Antibody Fv substitutions against a bacterial phosphotyrosine protein phosphatase I domain-containing protein

Target sequence: MNSLFICSRNQWRSPTAERVFAVGYGISTRSAGTSKHAKHRISAKDIAWADMIFVMEQKHKQNIKEKFPNQLQHKKVMVLDIPDDYHYMDEELIEILTEAMQPYLP

Starting Fv, numbered sequentially along each chain: VH: QVQLVQSGAEVKKPGASVKVSCKASGYTFTSHFMHWVRQAPGQGLEWMGRIEPQRDLTKYAPRLQDRVTMTRDTSTSTVYMELSSLRSEDTAVYYCARGDGGDIGYWGQGTTVTVSS VL: DVVMTQSPLSLPVTLGQPASISCKSSQSLVPYDGVTLLNWFQQRPGQSPRRLIYWLSERDSGVPDRFSGSGSGTDFTLKISRVEAEDVGVYYCMQDIQYPLTFGQGTRLEIK

Modelled complex:
């Protein structure tokens, strides 16, 4: 399962998810951001690669559906509801992500 | 537009408690931390702690952690800061401030708390 | 705790001239992921603080381009290229690499 994690700046939340779930779960991970200032801006190639897409906030889902309507037509986009303010690899962030991802992990 | 509207000024005696409110609007309340920062008269800024409103998760400055409690009410988009066992050195302007990308972004108008005998 | 030290604490400046404020941290503000977690705030007389700069050098929305931030892992500078009357106030640096979040002592900018 190819899992794409999306937040605004691709600085903390989505890179944490990418790293945490990269090993030991039998899935492949990537991360991207919706902001023009993102470390890695989301692209149509990222969407094509993904089997499931996990966004940190509802606004990210709205943003990518607006930008990539055709590419998302048959993709599941799940909202994790994780606030912008956690730093990379924060222990609370890892706990929250792990809990939120349980239904989707093999 | 983002607005953080705080409760009004308070005058308290030493040993009492104070509870300051901060009502948020113009953004998704549960998507950002809320911080509390205080400023004693003529002094600099002191971070008191923050709350993550979605999950009610808190972190407090070690110097204050025994006396400060932060809570929220998601139905009213309001955060509360309560400081107990007040002392004269707790006289300050208390600010709520919204998190923005891991730091402190937008600030409320401030609430003056005066502690005097 | 990370100690943030500002200099000068008082900065009288002639209108239209540049101003420079220094901030030093007791440890590196560059975490594993590489951005520098140093912020600058302005507090005008009688007002709440306002964020000017985040991530060392990124101007917040609505901040004039006469404000710029720069520095290294422990030594930072806020520059105002041409001081205007509205720039009067106190300037604070802040680190957010670890809790508790800590501020510098503040630099009071005044027009002489």
């Amino acid at each position: 399962m190819n899992s794409l994690f999306i937040c605004s700046r691709n600085q903390w939340r989505s890179p944490t998810a990418e790293r945490v779930f990269a090993v030991g779960y039998g899935i492949s991970t990537r991360s991207a951001g919706t902001s023009k200032h993102a470390k890695h801006r989301i692209s149509a190639k990222d969407i094509a690669w993904a089997d499931m897409i996990f966004v940190m906030e509802q606004k990210h889902k709205q943003n990518i559906k607006e930008k990539f309507p055709n590419q998302l037509q048959h993709k599941k986009v799940m909202v994790l509801d994780i606030p912008d303010d956690y730093h990379y690899m924060d222990e609370e962030l890892i706990e929250i992500l792990t809990e939120a991802m349980q239904p989707y992990l093999p | 537009q983002v607005q953080l509207v705080q409760s009004g000024a308070e005058v308290k005696k030493p040993g009492a408690s104070v509870k300051v409110s901060c009502k948020a609007s113009g953004y998704t309340f549960t998507s950002h931390f809320m911080h509390w920062v205080r400023q004693a008269p003529g002094q600099g800024l002191e971070w008191m702690g923050r709350i993550e409103p979605q999950r009610d998760l808190t972190k407090y400055a070690p110097r204050l952690q025994d006396r400060v409690t932060m809570t929220r009410d998601t139905s009213t988009s309001t955060v509360y800061m309560e400081l107990s066992s007040l002392r004269s050195e707790d006289t300050a302007v208390y600010y709520c401030a919204r998190g923005d990308g891991g730091d402190i972004g937008y600030w409320g108008q401030g609430t003056t708390v005066t502690v005097s005998s | 705790d990370v100690v943030m030290t500002q200099s000068p604490l008082s900065l009288p400046v002639t209108l239209g001239q540049p101003a420079s404020i220094s901030c030093k941290s007791s440890q590196s503000l560059v975490p594993y992921d590489g951005v520098t977690l140093l912020n600058w705030f302005q507090q005008r007389p009688g007002q709440s603080p306002r964020r000017l700069i985040y991530w060392l050098s990124e101007r917040d929305s609505g901040v004039p381009d006469r404000f710029s931030g720069s520095g290294s892992g422990t030594d930072f500078t806020l520059k105002i290229s041409r001081v205007e009357a509205e720039d009067v106030g106190v300037y604070y640096c802040m680190q957010d690499i670890q809790y508790p979040l800590t501020f510098g002592q503040g630099t009071r900018l005044e027009i002489k």

All structures and binding outcomes were computational predictions, not experimental measurements.

1. The first candidate changed VH S to Y at position 31, F to N at position 33 and E to V at position 52. VH S31 had hydrogen-bonded to target E57 and D84, VH F33 had lain against target D85 and Y86, and VH E52 against target P83 and Y86. If tested, this candidate was expected to come out far behind the starting design. No reliable pose emerged, and no single substitution could be blamed.

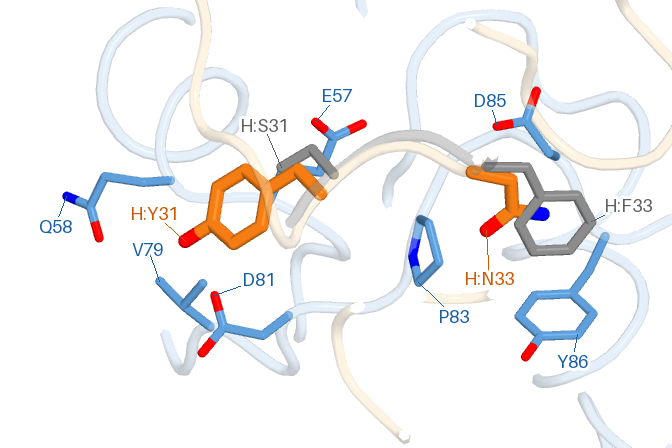
VH S to Y at position 31 and F to N at position 33 are overlaid on the earlier pose, with old side chains gray, new ones orange and target residues, including E57, D85 and Y86, blue. Throughout, dashed lines are the polar contacts of just the one model drawn; a bond that most other predictions lack is treated as absent in the text.

2. Next came VH F to Y at position 33, whose ring had packed against target D85 and Y86. Relative to the starting design, predicted affinity was greatly lowered. The complex could not be modelled with confidence, suggesting that the site might not accommodate even an added hydroxyl.

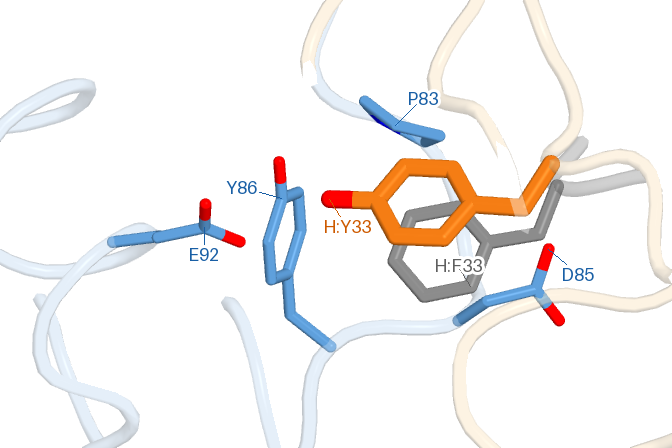
VH F to Y at position 33 is overlaid on the earlier pose near target D85 and Y86.

3. This candidate combined VH R to I at position 50, VH D to G at position 103 and VL D to Y at position 33. The old residues had, respectively, formed a salt bridge with target E92, grazed target D85 and hydrogen-bonded to target Q11 and W12. Given these substitutions, the model expected greatly diminished binding. The pose was uncertain, with lost polar pairings a plausible cause.

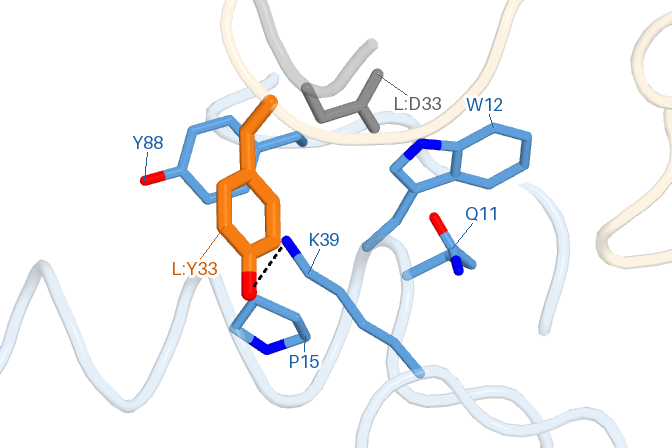
VL D to Y at position 33 is shown with target Q11, W12 and Y88.

4. VL D to L at position 33 replaced only the CDR-L1 hydrogen-bond partner of target Q11 and W12. The predicted effect was a looser hold on the target. No dependable pose resulted, perhaps because leucine's side chain cannot form those bonds.

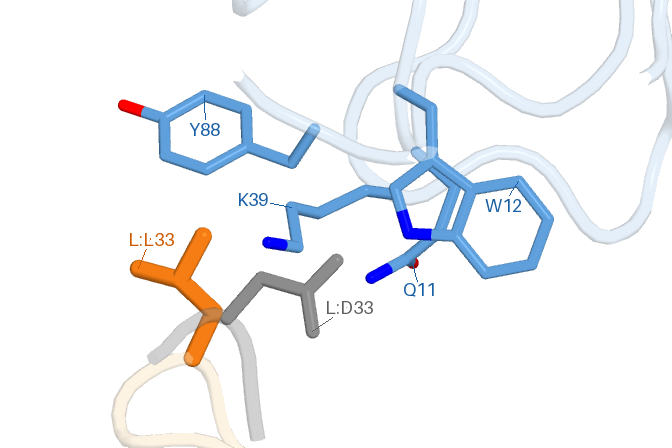
VL D to L at position 33 is overlaid on the earlier pose near target Q11 and W12.

5. VL D to L at position 33 returned alongside VH G to K at position 102 and VL D to Y at position 96. Both added sites had made backbone hydrogen bonds to target H87. The prediction marked this candidate as strongly affinity-lowering. Its placement was unresolved, but the larger drop than in candidate 4 suggested a further cost from added bulk near target H87.

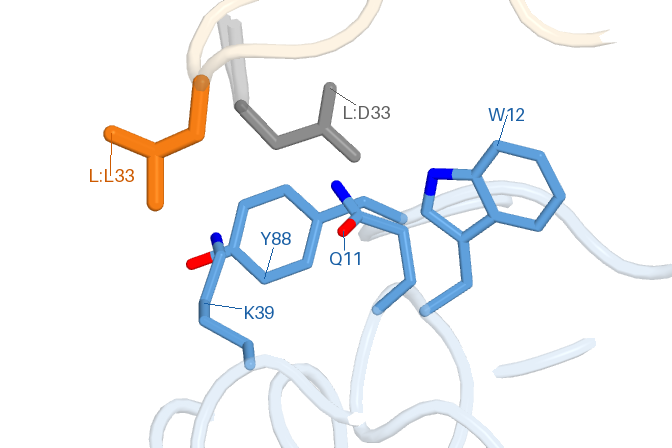
VL D to L at position 33 is overlaid on the earlier pose near target Q11, W12 and K39.

6. VH E to Q at position 52 altered a CDR-H2 residue resting against target P83 and Y86. With this substitution, affinity was predicted to increase. Glutamine kept the P83 contact and hydrogen-bonded to Y86, while VL D96 gained a hydrogen bond to target H87. Removing a negative charge near target E92 probably helped. This became the best design so far.

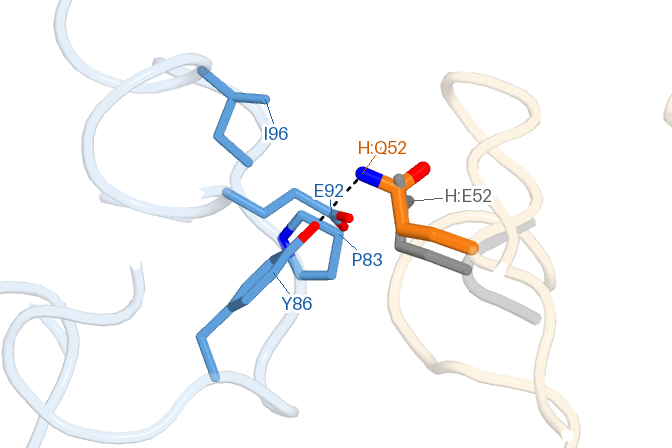
VH E to Q at position 52 is shown with target P83, Y86 and E92.

7. VH D to T at position 103 changed a CDR-H3 residue that had no stable target contact. If tested, the candidate was expected to finish ahead of the best design so far. Threonine only brushed target D85, so contacts did not explain the gain, although less negative charge near an acidic loop might have. The substitution was kept.

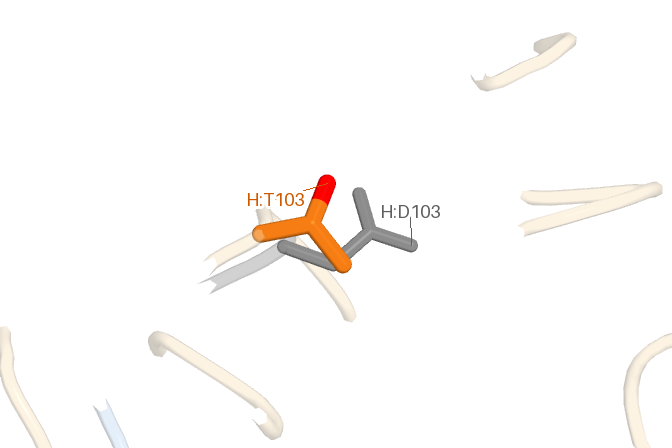
VH D to T at position 103 is shown, with no target residue close enough to draw.

8. This candidate joined VH F to K at position 33, VH G to P at position 102 and VL Y to I at position 54. The phenylalanine had packed against target D85 and Y86, the glycine had skimmed target D84, D85 and H87, and the framework tyrosine had grazed target R9. Relative to the best design so far, computed affinity was sharply lowered. No trustworthy pose emerged; ring loss or a constrained CDR-H3 could have contributed.

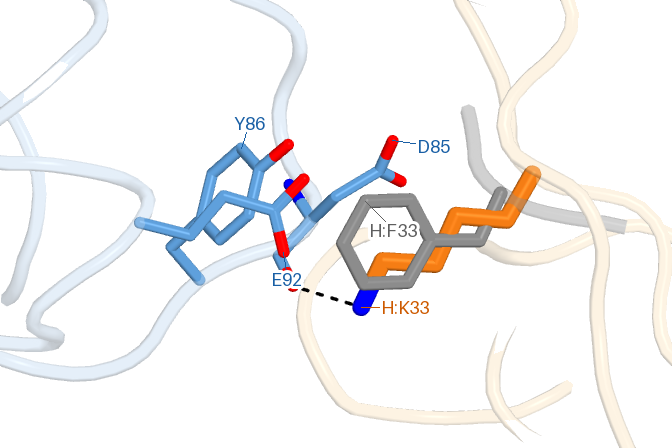
VH F to K at position 33 is shown with target D85, Y86 and E92.

9. VH F to N at position 33, now alone, removed the ring beside target D85 and Y86. Given this substitution, the model expected much weaker binding. The binding mode was unresolved. Together with the tyrosine result, this suggested a need for phenylalanine's particular size and nonpolar surface.

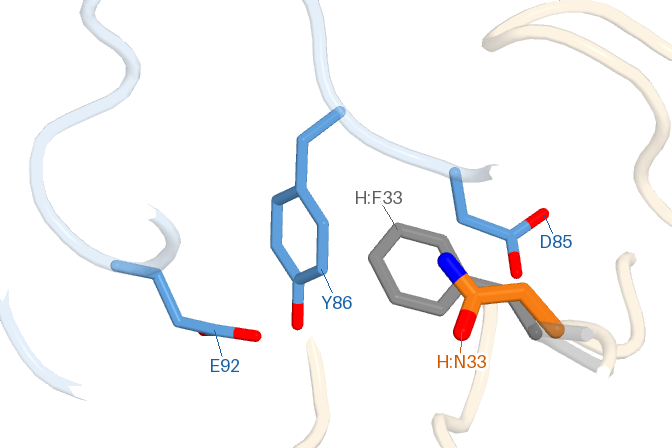
VH F to N at position 33 is shown with target D85, Y86 and E92.

10. VH G to Q at position 99 added a side chain where glycine had lightly touched target D85. The modelled effect was a much looser hold. Glutamine packed against D85 and bonded to its backbone, but VH D100 and G101 lost their backbone hydrogen bonds to that residue. The added bulk apparently disrupted a more valuable arrangement.

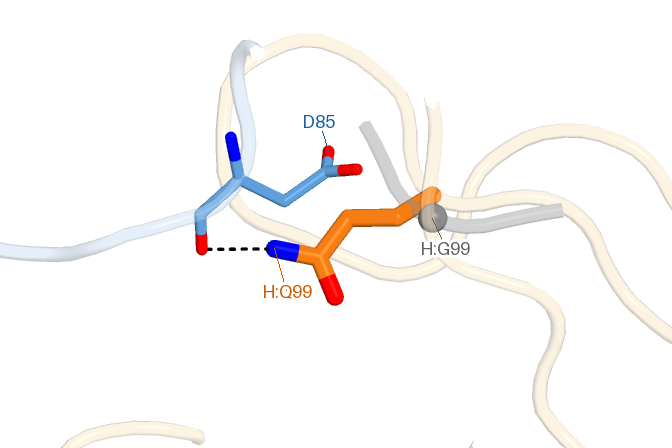
VH G to Q at position 99 is shown with target D85.

11. VL P to L at position 31 replaced a CDR-L1 residue lacking any persistent target contact. The prediction classed this candidate as affinity-enhancing. Leucine settled against target W12 and H87, and VL Y32 reached target M89. The extra nonpolar packing probably outweighed backbone hydrogen bonds lost at VH G101 and VL D96. The substitution was carried forward.

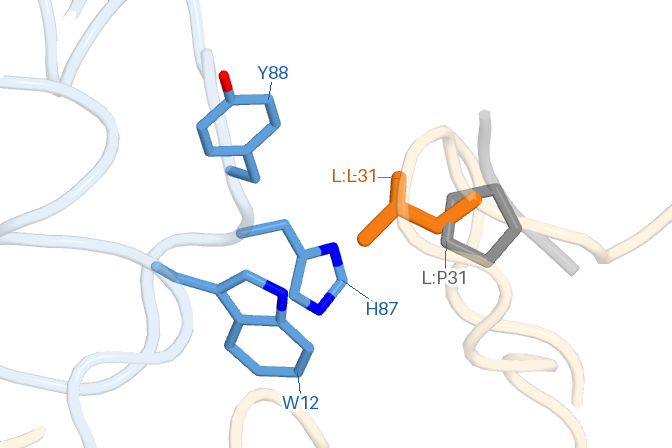
VL P to L at position 31 is shown with target W12, H87 and Y88.

12. VL V to I at position 35 enlarged a side chain lying against target W12. In this case, affinity was predicted to stay about where it was. Isoleucine also reached target Q11, but the extra contact seemingly added little, and the substitution was not adopted.

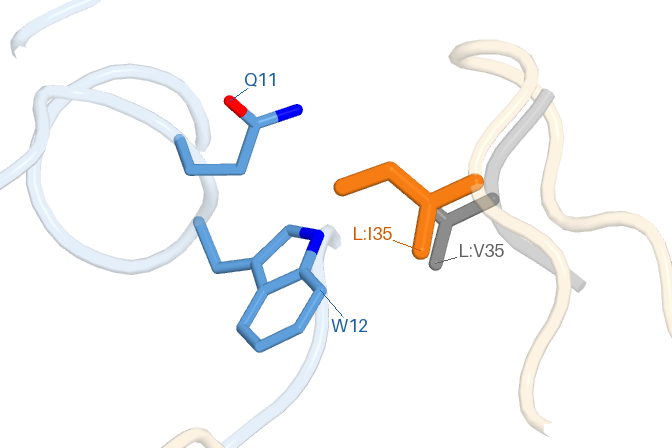
VL V to I at position 35 is shown with target Q11 and W12.

13. This candidate carried VH S to G at position 31, VH D to Y at position 100 and VL Y to L at position 32. The serine had bonded to target E57 and D84, the aspartate's backbone to target D85, and the tyrosine had rested on target Y88 and M89. If tested, it was expected to fall far behind the best design so far. Without a credible pose, the cause remained unclear.

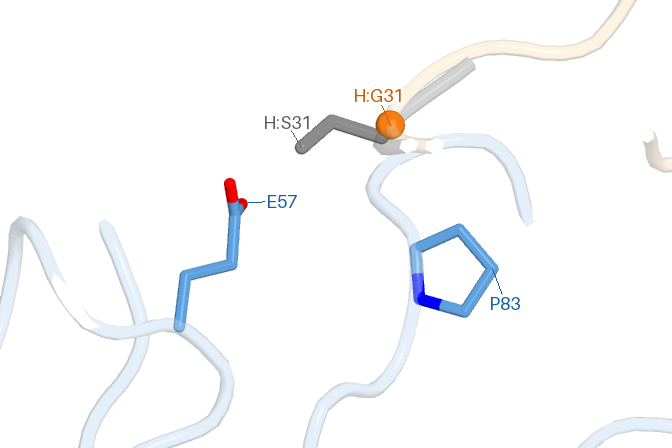
VH S to G at position 31 is shown with target E57 and P83.

14. Next was VL L to A at position 56, a CDR-L2 site without a lasting target contact. Predicted affinity was neither appreciably raised nor lowered. Alanine likewise made no stable contact, which probably explained the tolerance, although VH G101 regained its bond to target D85. The best design so far stayed unchanged.

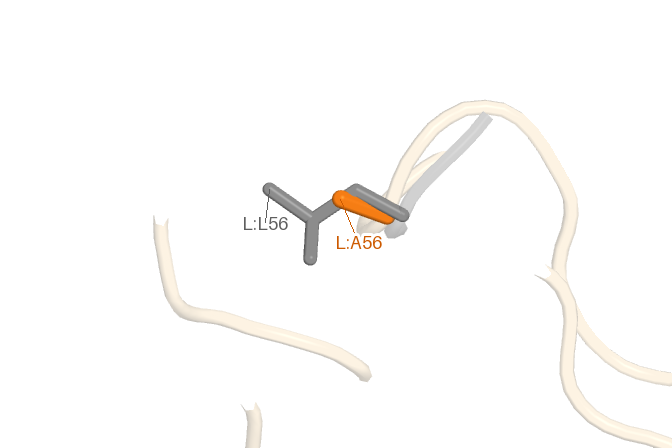
VL L to A at position 56 is shown, with no target residue close enough to draw.

15. VH R to Y at position 55 was combined with VL V to I at position 35 and VL L to A at position 56. The arginine had bonded to the backbone of target L80 and D81 and leaned on target I96; the valine had touched target W12. Given these substitutions, the model expected improved binding. Tyrosine retained the D81 bond and I96 packing, and isoleucine added target Q11. Each VL substitution had been neutral alone, hinting that the ring suited I96, but tyrosine was never isolated. All three were kept.

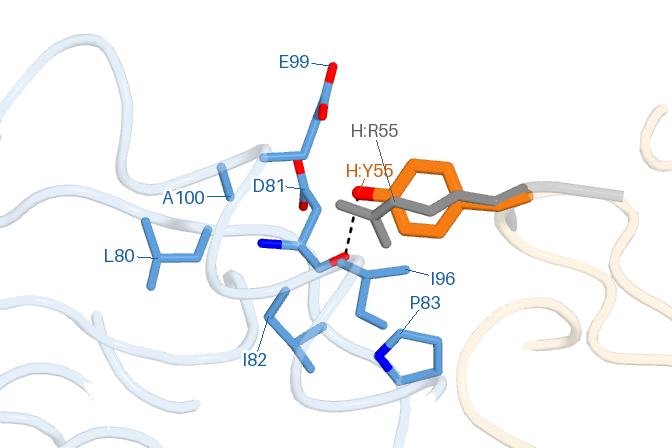
VH R to Y at position 55 is shown with target L80, D81 and I96.

16. VL L to H at position 31 replaced the leucine nestled against target W12 and H87. The prediction labelled this candidate affinity-lowering. Histidine traded that packing for a bond to the backbone of target Y88, while VH S31 and Q52 lost bonds to target E57 and Y86. Nonpolar packing seemed more useful here, and leucine stayed.

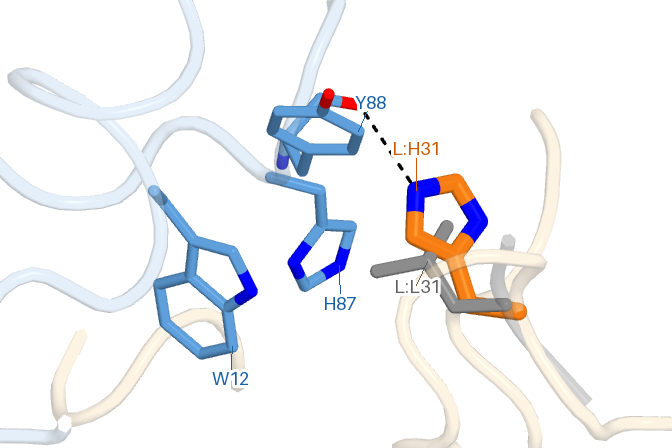
VL L to H at position 31 is shown with target W12, H87 and Y88.

17. VH Q to D at position 52 changed the residue touching target P83 and hydrogen-bonding to target Y86. With this substitution, affinity was predicted to decrease. Aspartate still bonded to Y86 but left P83, and VH H32 lost its contacts with target D85. Like the original glutamate, it probably suited this acidic surface less than glutamine did.

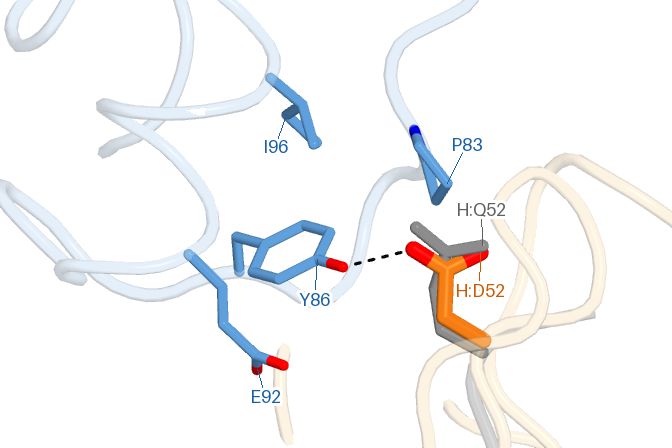
VH Q to D at position 52 is shown with target P83, Y86 and E92.

Candidate 15 was the best overall, with predicted binding far better than the start. Its new residues were VH Q52, Y55 and T103 and VL L31, I35 and A56.

Final sequence: VH: QVQLVQSGAEVKKPGASVKVSCKASGYTFTSHFMHWVRQAPGQGLEWMGRIQPQYDLTKYAPRLQDRVTMTRDTSTSTVYMELSSLRSEDTAVYYCARGDGGTIGYWGQGTTVTVSS VL: DVVMTQSPLSLPVTLGQPASISCKSSQSLVLYDGITLLNWFQQRPGQSPRRLIYWASERDSGVPDRFSGSGSGTDFTLKISRVEAEDVGVYYCMQDIQYPLTFGQGTRLEIK

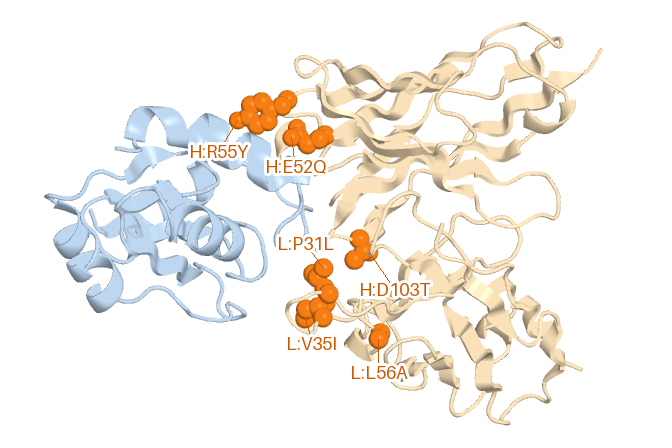
The final complex is shown with the target pale blue, the binder pale orange and substituted side chains as orange spheres.

The predictions favored a binder that gripped target D81 to M89 and covered target W12. In VH, they preferred phenylalanine at position 33 against target D85 and Y86, a neutral amide at position 52, and glycine at position 99, which seemed to leave room for backbone bonds to target D85. In VL, they preferred nonpolar leucine at position 31 and hydrogen-bonding aspartate at position 33, both beside target W12. The favored design also paired VH S31 with target E57, VH R50 with target E92, VH Y55 with target D81 and I96, and VL Y32 with target Y88 and M89, although these positions were only varied in combinations.

The predictions argued against acidic side chains at VH positions 52 and 103, bulk at VH position 99, polar replacements for VH F33, and new hydrogen bonds gained at the expense of existing packing or backbone contacts.